The binder, an antibody Fv, covered a surface of loops and short stretches of helix on a glutaredoxin domain-containing protein from the Microgenomates group. This surface included the aromatic residues around the target's cysteine pair, a neighbouring histidine and arginine, a loop with an exposed phenylalanine, and a run of aspartates. All structures and outcomes here came from a prediction model rather than from measurement, and real binding may differ.

Target sequence: MVTIYQGEWCPYCKHVRDWIAENLNDIPLVFISVPHDRSERIKLKEISGQVFVPTLIDEETKTIIPDDDDKIIEYLSKKFRDKSPESRDKEFKEGDSRSIT

Starting design: VH: DVQLQESGPSLVKPSQTLSLTCSVTGDSTSSGEWSWIRKFPGNRLEYMGYVHEGDGTDYNPSLKSRISITRDTSKNQYYLDLNSVTTEDTATYYCANLRRGYWGQGTLVTVSA VL: DIVLTQSPATLSVTPGNSVSLSCRASQSVSSLLHWYQQKSHESPRLLIKFASTRVSGIPSRFSGSGSGTDFTLSINSVETEDFGMYFCQQRLDELFTFGGGTKLEIK

The two are predicted to dock like this:
Amino acid sequence: MVTIYQGEWCPYCKHVRDWIAENLNDIPLVFISVPHDRSERIKLKEISGQVFVPTLIDEETKTIIPDDDDKIIEYLSKKFRDKSPESRDKEFKEGDSRSIT
Amino acid sequence: DVQLQESGPSLVKPSQTLSLTCSVTGDSTSSGEWSWIRKFPGNRLEYMGYVHEGDGTDYNPSLKSRISITRDTSKNQYYLDLNSVTTEDTATYYCANLRRGYWGQGTLVTVSA
Amino acid sequence: DIVLTQSPATLSVTPGNSVSLSCRASQSVSSLLHWYQQKSHESPRLLIKFASTRVSGIPSRFSGSGSGTDFTLSINSVETEDFGMYFCQQRLDELFTFGGGTKLEIK
Repeated sequence: MVTIYQGEWCPYCKHVRDWIAENLNDIPLVFISVPHDRSERIKLKEISGQVFVPTLIDEETKTIIPDDDDKIIEYLSKKFRDKSPESRDKEFKEGDSRSIT
Repeated sequence: DVQLQESGPSLVKPSQTLSLTCSVTGDSTSSGEWSWIRKFPGNRLEYMGYVHEGDGTDYNPSLKSRISITRDTSKNQYYLDLNSVTTEDTATYYCANLRRGYWGQGTLVTVSA
Repeated sequence: DIVLTQSPATLSVTPGNSVSLSCRASQSVSSLLHWYQQKSHESPRLLIKFASTRVSGIPSRFSGSGSGTDFTLSINSVETEDFGMYFCQQRLDELFTFGGGTKLEIK
């Protein structure tokens, strides 16, 4: 399960949400909204050791990507888009199975 | 591309308020995190605080009683007010977006009678 | 407060040689540590973010390593343009702090 701590008002979080809306289909993701006041983000600090958003947590791989919308997008692309049949077929050329997005 | 420029007085008397302006071009102050940092004589850097969208602020606790960071998105500017200055506040002041790595050129402010 | 201690305070090097600059944190900052360069009369420039990720446009001779409390900035084959101050900065908590800096100067 992939969880993204975020705020609706945060432009870096919006960057991640917009990318997800345009690039992923039928992928279950959990979004947790954090308070504006960073001192009140107690769960986020406990889980990730820091208070900034967006923060991705993947329980299956034990991955934590704190405070980096670009790395979060790269991670989501590699985990969900590069392995999709459509993405793999578009990137496939004579044995090359890696995708760049 | 993105430019930040500090402006304000270079000399301030003790007990007065130091007021600085950061003018931003190439990016919008309506979102993101907009910071003030200062460098003391002797090259010590101190984070002072920032303002983010929704006009929420986060200040260095050592300055919390004297600092205010505000913005005016219609002018694409943000501001530092530091009250009750002493000679210990003499420093080069930078505006910055630390997340994106943008810094102004810095402005020296001397606090002297 | 998270204190960042940089060593050495001054490092003299002949261009072409390689150097390593140390930053030690008073408590774990995970990988949430950045490196800046500041040349005379210039603003700081971000070199390395998140301990090891080189910023676009930064020469490959710069690299960062470490996690937790011990971090290193390495410069392979120092060039004359590399002389100046180097600062580490942590972004773990609301109160960002900077190290005291290392001055890199020509030997």

Binder residues carry the prefix HC (heavy chain) or LC (light chain), and residues without a prefix belong to the target. Numbering runs sequentially along each chain and follows no antibody scheme.

Trial 1 applied HC Y50W + HC E53I + HC R99Y to the starting design. In CDR-H2, HC Y50 had lain against R38 and hydrogen-bonded to it, and HC E53 had rested on W9. HC R99, in CDR-H3, had touched Y12 and formed salt bridges with D67 and D69. The variant ranked worse and was dropped. It could not be placed reliably on the target, so no new contacts were available to explain the result.

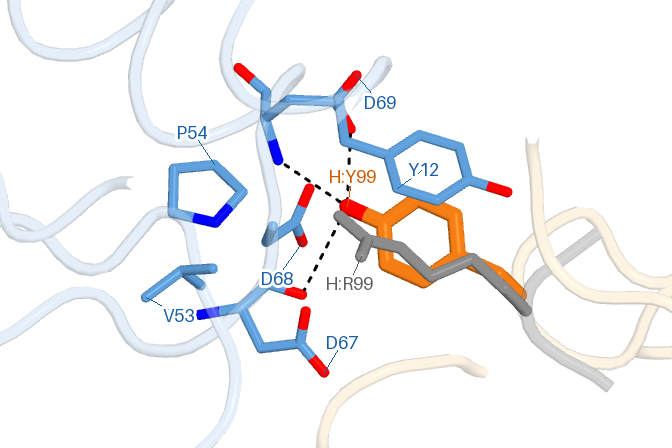
HC R99Y near target Y12, D67 and D69, with the old side chain in gray, the new one in orange and target residues in blue. Only one of the repeated predictions is pictured each time, with dashes for its possible hydrogen bonds; some don't hold up in repeat predictions, and the text doesn't count them.

Trial 2 made HC G32D + HC G56Y + LC F50Y. HC G32 in CDR-H1 had only grazed P11 and Y12, HC G56 in CDR-H2 had made no lasting contact, and LC F50 in CDR-L2 had lain over D67 and D68. The combination was predicted to improve binding greatly, and all three mutations were carried forward. HC D32 now sat against Y12 and hydrogen-bonded to it, while HC Y56 reached H36 and D37. LC Y50 kept the ring contacts and added hydrogen bonds to the side chain and backbone of D67, and HC R99 also bonded to that backbone. Filling space at two glycines and offering a hydroxyl to an aspartate could each have helped.

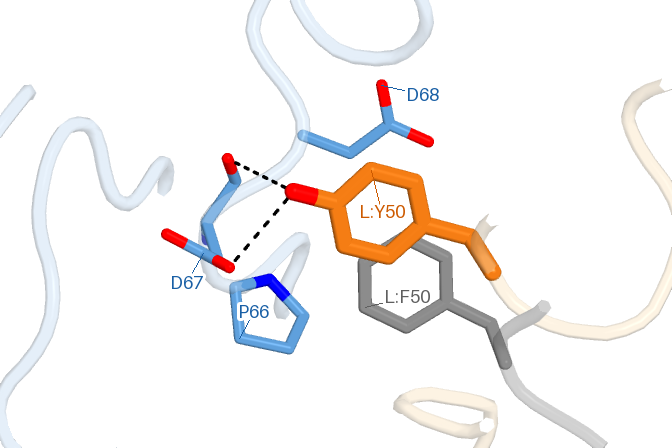
LC F50Y beside target P66, D67 and D68.

Trial 3 changed CDR-H2 with HC H52D + HC Y56N. HC H52 had hydrogen-bonded to the backbone of H36 and leaned on R38, and HC Y56 had covered H36 and D37. The pair ranked far worse than the best design so far. Both new side chains only brushed H36, which suggested that shortening them together loosened the loop's hold on this edge of the site.

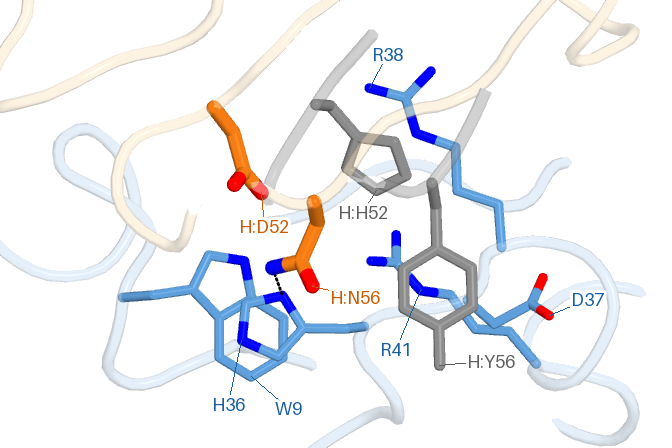
HC H52D + HC Y56N near target H36, D37 and R38.

Trial 4 combined HC H52D + LC D93S. HC H52 had engaged the H36 backbone and R38, whereas LC D93 in CDR-L3 had scarcely reached F52. This design ranked better, and both mutations were kept. With HC Y56 still beside it, HC D52 hydrogen-bonded to H36, and LC S93 stayed marginal. LC E94 gained contact with F52, and LC R91 no longer sat close to the like-charged R38, although HC Y50 lost its hydrogen bond to R38. The new bond or the eased repulsion may have accounted for the gain. The contrast with trial 3 pointed to HC Y56N as the likelier problem there.

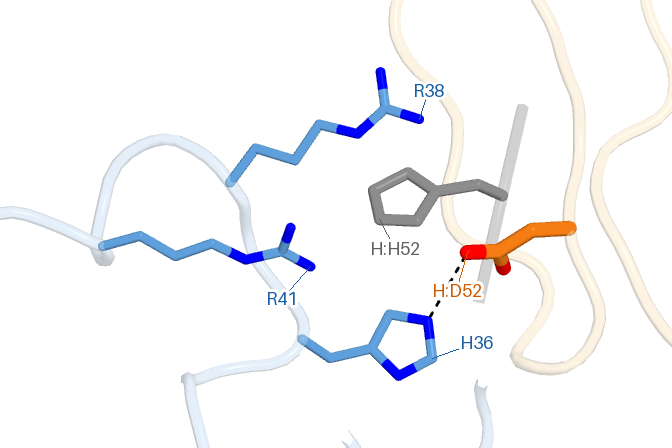
HC H52D with target H36, R38 and R41.

Trial 5 introduced HC Y56V + HC R99A. HC Y56 had rested on H36, and HC R99 had touched Y12, bonded to the D67 backbone and paired with the charges of D67 and D69. Predicted binding was severely impaired. HC V56 still met H36, but HC A99 retained only the contact with Y12. Taking the positive charge away from the aspartates was probably the larger cost.

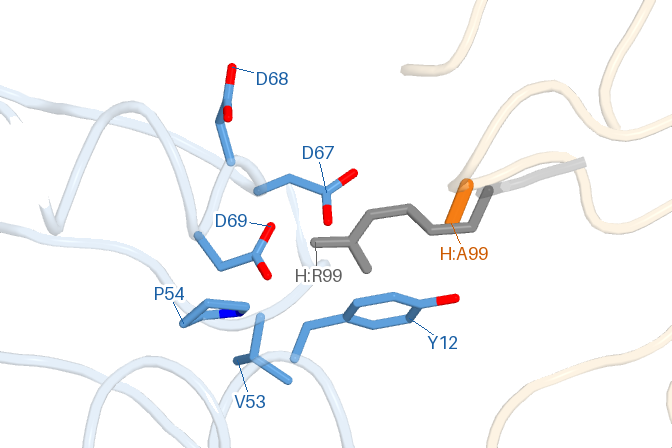
HC R99A near target Y12, D67 and D69.

Trial 6 tested HC Y56N + LC Y50F. The first tyrosine had contacted H36, and the second had lain over D67 and D68 while hydrogen-bonding to D67. The result ranked worse. HC N56 hardly reached H36, and LC F50 kept its packing but had no hydroxyl to bond with. Either loss could have been responsible, and a restored hydrogen bond from HC Y50 to R38 did not make up the difference.

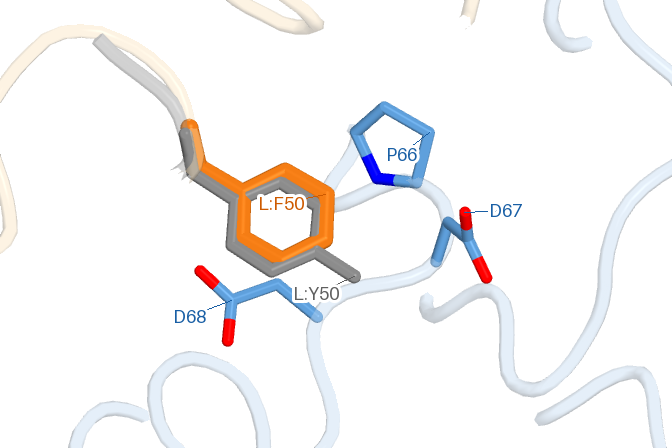
LC Y50F beside target P66, D67 and D68.

Trial 7 made HC D32V + HC R99M. HC D32 had fitted against P11 and Y12 with a hydrogen bond to the latter, and HC R99 had spanned Y12, D67 and D69. These mutations were predicted to impair binding greatly. The binder shifted on the target, leaving HC V32 against P11 and HC M99 against Y12, with the polar bonds of both positions gone. Methionine has much of arginine's length but no charge, so nonpolar bulk appeared to be a poor substitute here.

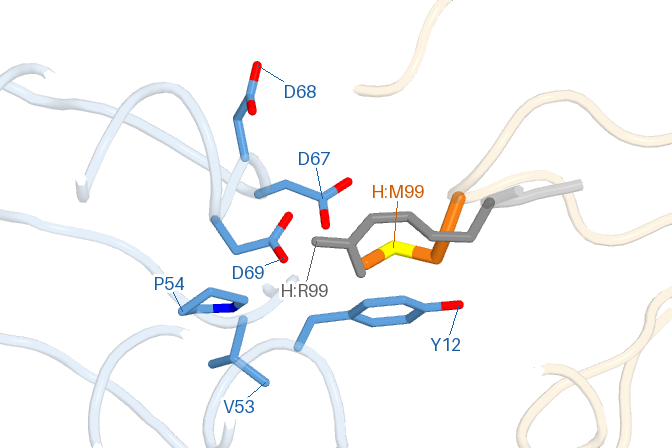
HC R99M with target Y12, D67 and D69.

Trial 8 brought together HC D32V + LC Y50R + LC R91W. HC D32 had held P11 and Y12, LC Y50 had covered D67 and D68, and LC R91 in CDR-L3 had formed a salt bridge with D67. The design ranked far worse. LC R50 did gain a salt bridge with D68 and bonded to the backbone of P66 and D67, and LC W91 found F52. However, HC V32 could not hydrogen-bond to Y12, HC Y56 left H36, and HC R99 lost its links to D69 and the D67 backbone. The new contacts seemed too little to repay these losses and that of the LC R91 salt bridge.

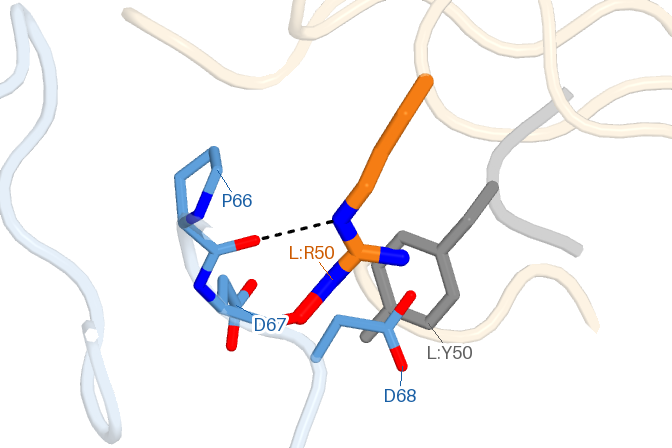
LC Y50R beside target P66, D67 and D68.

Trial 9 applied HC D32G + LC Y50F + LC F96Y. HC D32 and LC Y50 had hydrogen-bonded to Y12 and D67 respectively, and LC F96 in CDR-L3 had sat against F52. A large impairment of binding was predicted. HC G32 merely skimmed P11, LC F50 made no hydrogen bonds, and HC R100 lost its own bond to Y12, while LC Y96 still met F52. The missing hydrogen bonds offered the simplest explanation, though LC F96Y may have contributed.

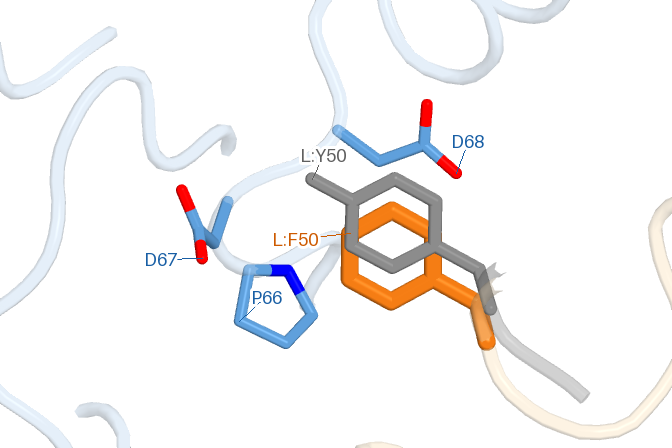
LC Y50F with target P66, D67 and D68.

Trial 10 changed CDR-L1 with LC S30Q + LC L33F. LC S30 had made only glancing contact with P66, and LC L33 had no consistent contact with the target. The pair ranked better and became part of the best design so far. LC Q30 hydrogen-bonded to the backbone of S48 and nearby LC L32 settled against Q50, although HC R100 lost its bond to Y12 and LC R91 its packing on D67. Glutamine's longer reach plausibly added an anchor at the rim. LC F33 stayed off the target, so any effect it had was presumably indirect.

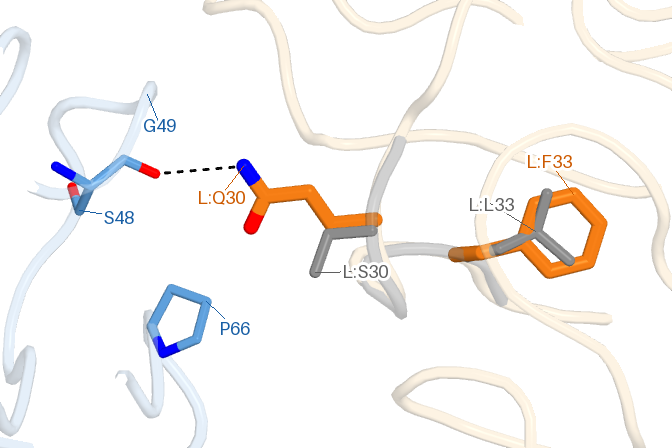
LC S30Q + LC L33F near target S48, G49 and P66.

Trial 11 tested HC D32E + LC L32V. HC D32 had nestled against P11 and Y12, and LC L32 had touched Q50, P66 and D67. The variant ranked far worse. HC E32 kept the hydrogen bond to Y12 without the packing, and LC V32 reached only Q50. The binder moved, gaining some hydrogen bonds elsewhere but breaking the links from HC R99 to D69 and the D67 backbone, and from LC Q30 to S48. Side-chain length evidently mattered at one or both positions, even with the chemistry conserved.

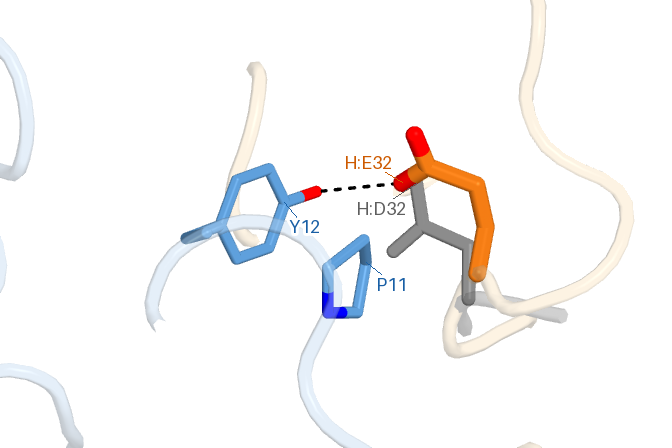
HC D32E beside target P11 and Y12.

Trial 12 made HC D32S + LC E94D. HC D32 had contacted P11 and Y12, and LC E94 in CDR-L3 had lain against R38 and V51. The change was predicted to impair binding. HC S32 still hydrogen-bonded to Y12 but gave up the close packing, and the shorter LC D94 only grazed R38, V51 and F52. The smaller side chains probably left the interface less well filled.

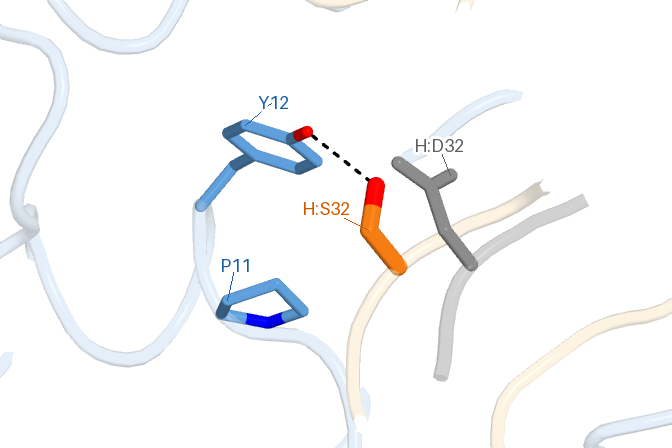
HC D32S beside target P11 and Y12.

Trial 13 combined HC R99Y + LC Y50K. HC R99 had touched Y12 and bridged to D67 and D69, and LC Y50 had bonded to D67 while covering D67 and D68. This ranked far worse than the best design so far. HC Y99 stayed on Y12 and hydrogen-bonded to D69. LC K50 bonded to the backbone of P66 and D67 but formed no salt bridge. A positive charge placed elsewhere near the aspartates apparently could not replace the arginine's charge pairing and the tyrosine's packing.

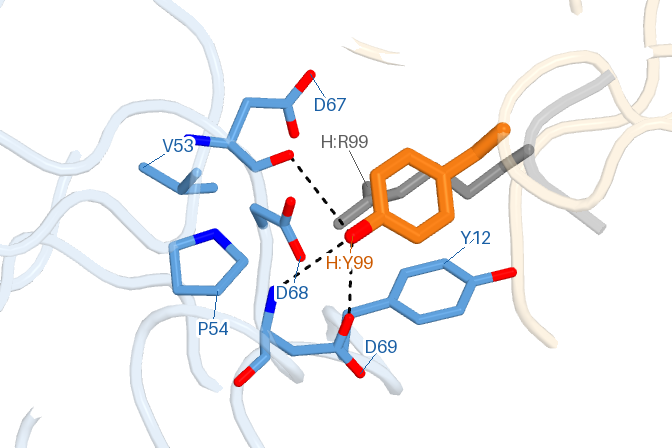
HC R99Y near target Y12, D67 and D69.

Trial 14 introduced HC E53V + LC R91L. HC E53 had rested on W9 and hydrogen-bonded to it, and LC R91 had paired with D67. The design ranked worse. HC V53 kept only nonpolar contact with W9, and LC L91 was left at the fringe of F52. Each mutation removed a polar interaction, and either might have caused the decline.

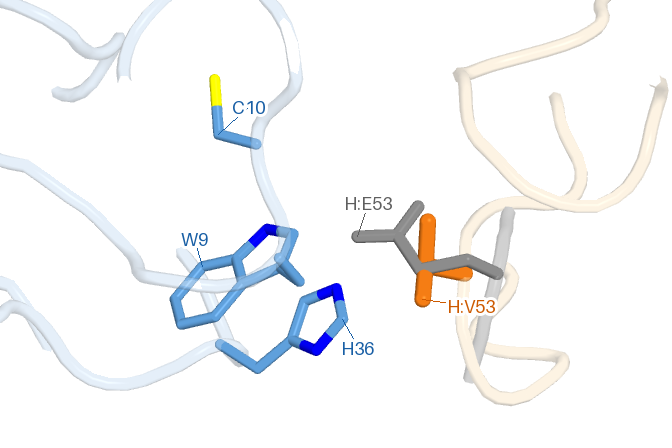
HC E53V with target W9, C10 and H36.

Trial 15 applied LC Q30S + LC F96Y. LC Q30 had bonded to the S48 backbone, and LC F96 had pressed against F52. Binding was predicted to be impaired. LC S30 fell out of steady contact, whereas LC Y96 stayed on F52. This was consistent with a useful role for the glutamine, although a cost from the added hydroxyl could not be excluded.

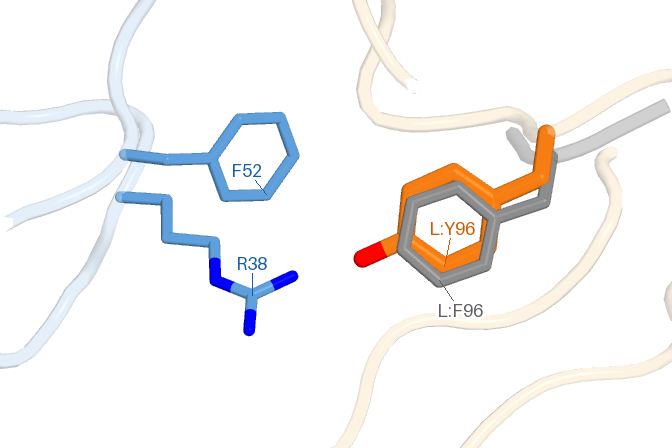
LC F96Y near target R38 and F52.

Trial 16 tested HC D32S + LC L92V. HC D32 had fitted against P11 and Y12, and LC L92 in CDR-L3 had lightly brushed G49, Q50 and F52. The pair ranked worse. LC V92 remained just as peripheral, and HC S32 again kept the hydrogen bond but lost the packing. Together with trial 12, this suggested that the bond to Y12 was only part of what the aspartate supplied.

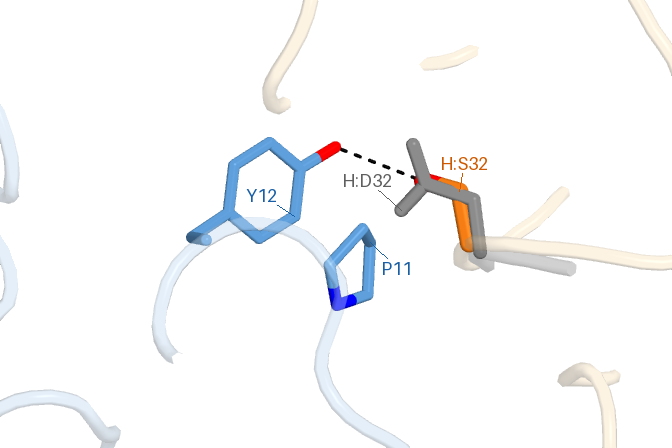
HC D32S with target P11 and Y12.

The best design overall came from trial 10. It carried HC G32D + HC H52D + HC G56Y + LC S30Q + LC L33F + LC F50Y + LC D93S, ranked far better than the start, and had a confidently predicted interface.

Final design: VH: DVQLQESGPSLVKPSQTLSLTCSVTGDSTSSDEWSWIRKFPGNRLEYMGYVDEGDYTDYNPSLKSRISITRDTSKNQYYLDLNSVTTEDTATYYCANLRRGYWGQGTLVTVSA VL: DIVLTQSPATLSVTPGNSVSLSCRASQSVQSLFHWYQQKSHESPRLLIKYASTRVSGIPSRFSGSGSGTDFTLSINSVETEDFGMYFCQQRLSELFTFGGGTKLEIK

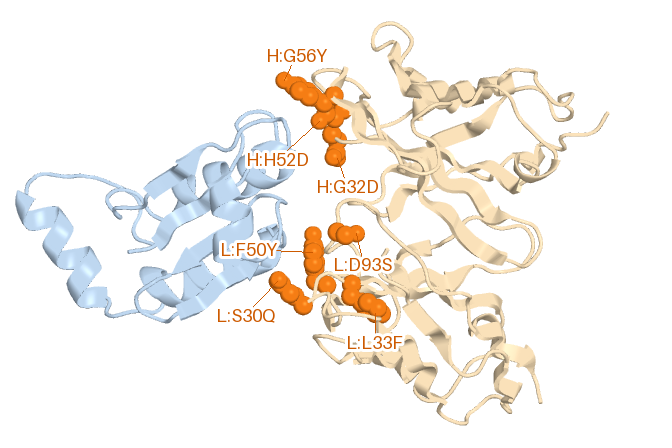
The final complex, with the target in pale blue, the binder in pale orange and side chains that differ from the start as orange spheres.

Every trial changed several residues, so the preferences at single positions remained inferences. At the target's aspartate run, the predictions favored well-placed positive charges and hydrogen-bond donors: HC R99 pairing with D67 and D69, LC R91 with D67, and LC Y50 offering both a ring and a hydroxyl. The framework residue LC K49, never varied, added a salt bridge to D70. Against P11 and Y12 they favored HC D32, the only residue tried there that both packed and hydrogen-bonded. Around W9 and H36 they favored the hydrogen-bonding carboxylates of HC E53 and HC D52, with the ring of HC Y56 alongside, while HC E33 and HC Y50 held R38. Along the stretch from S48 to F52, they favored enough reach at LC Q30 and LC E94 and nonpolar packing from LC L32 and LC F96. They disfavored designs that removed the charge at HC R99 or LC R91, replaced HC D32 or LC Y50 even with close relatives, or shortened the side chains that reached H36 and the Q50 loop.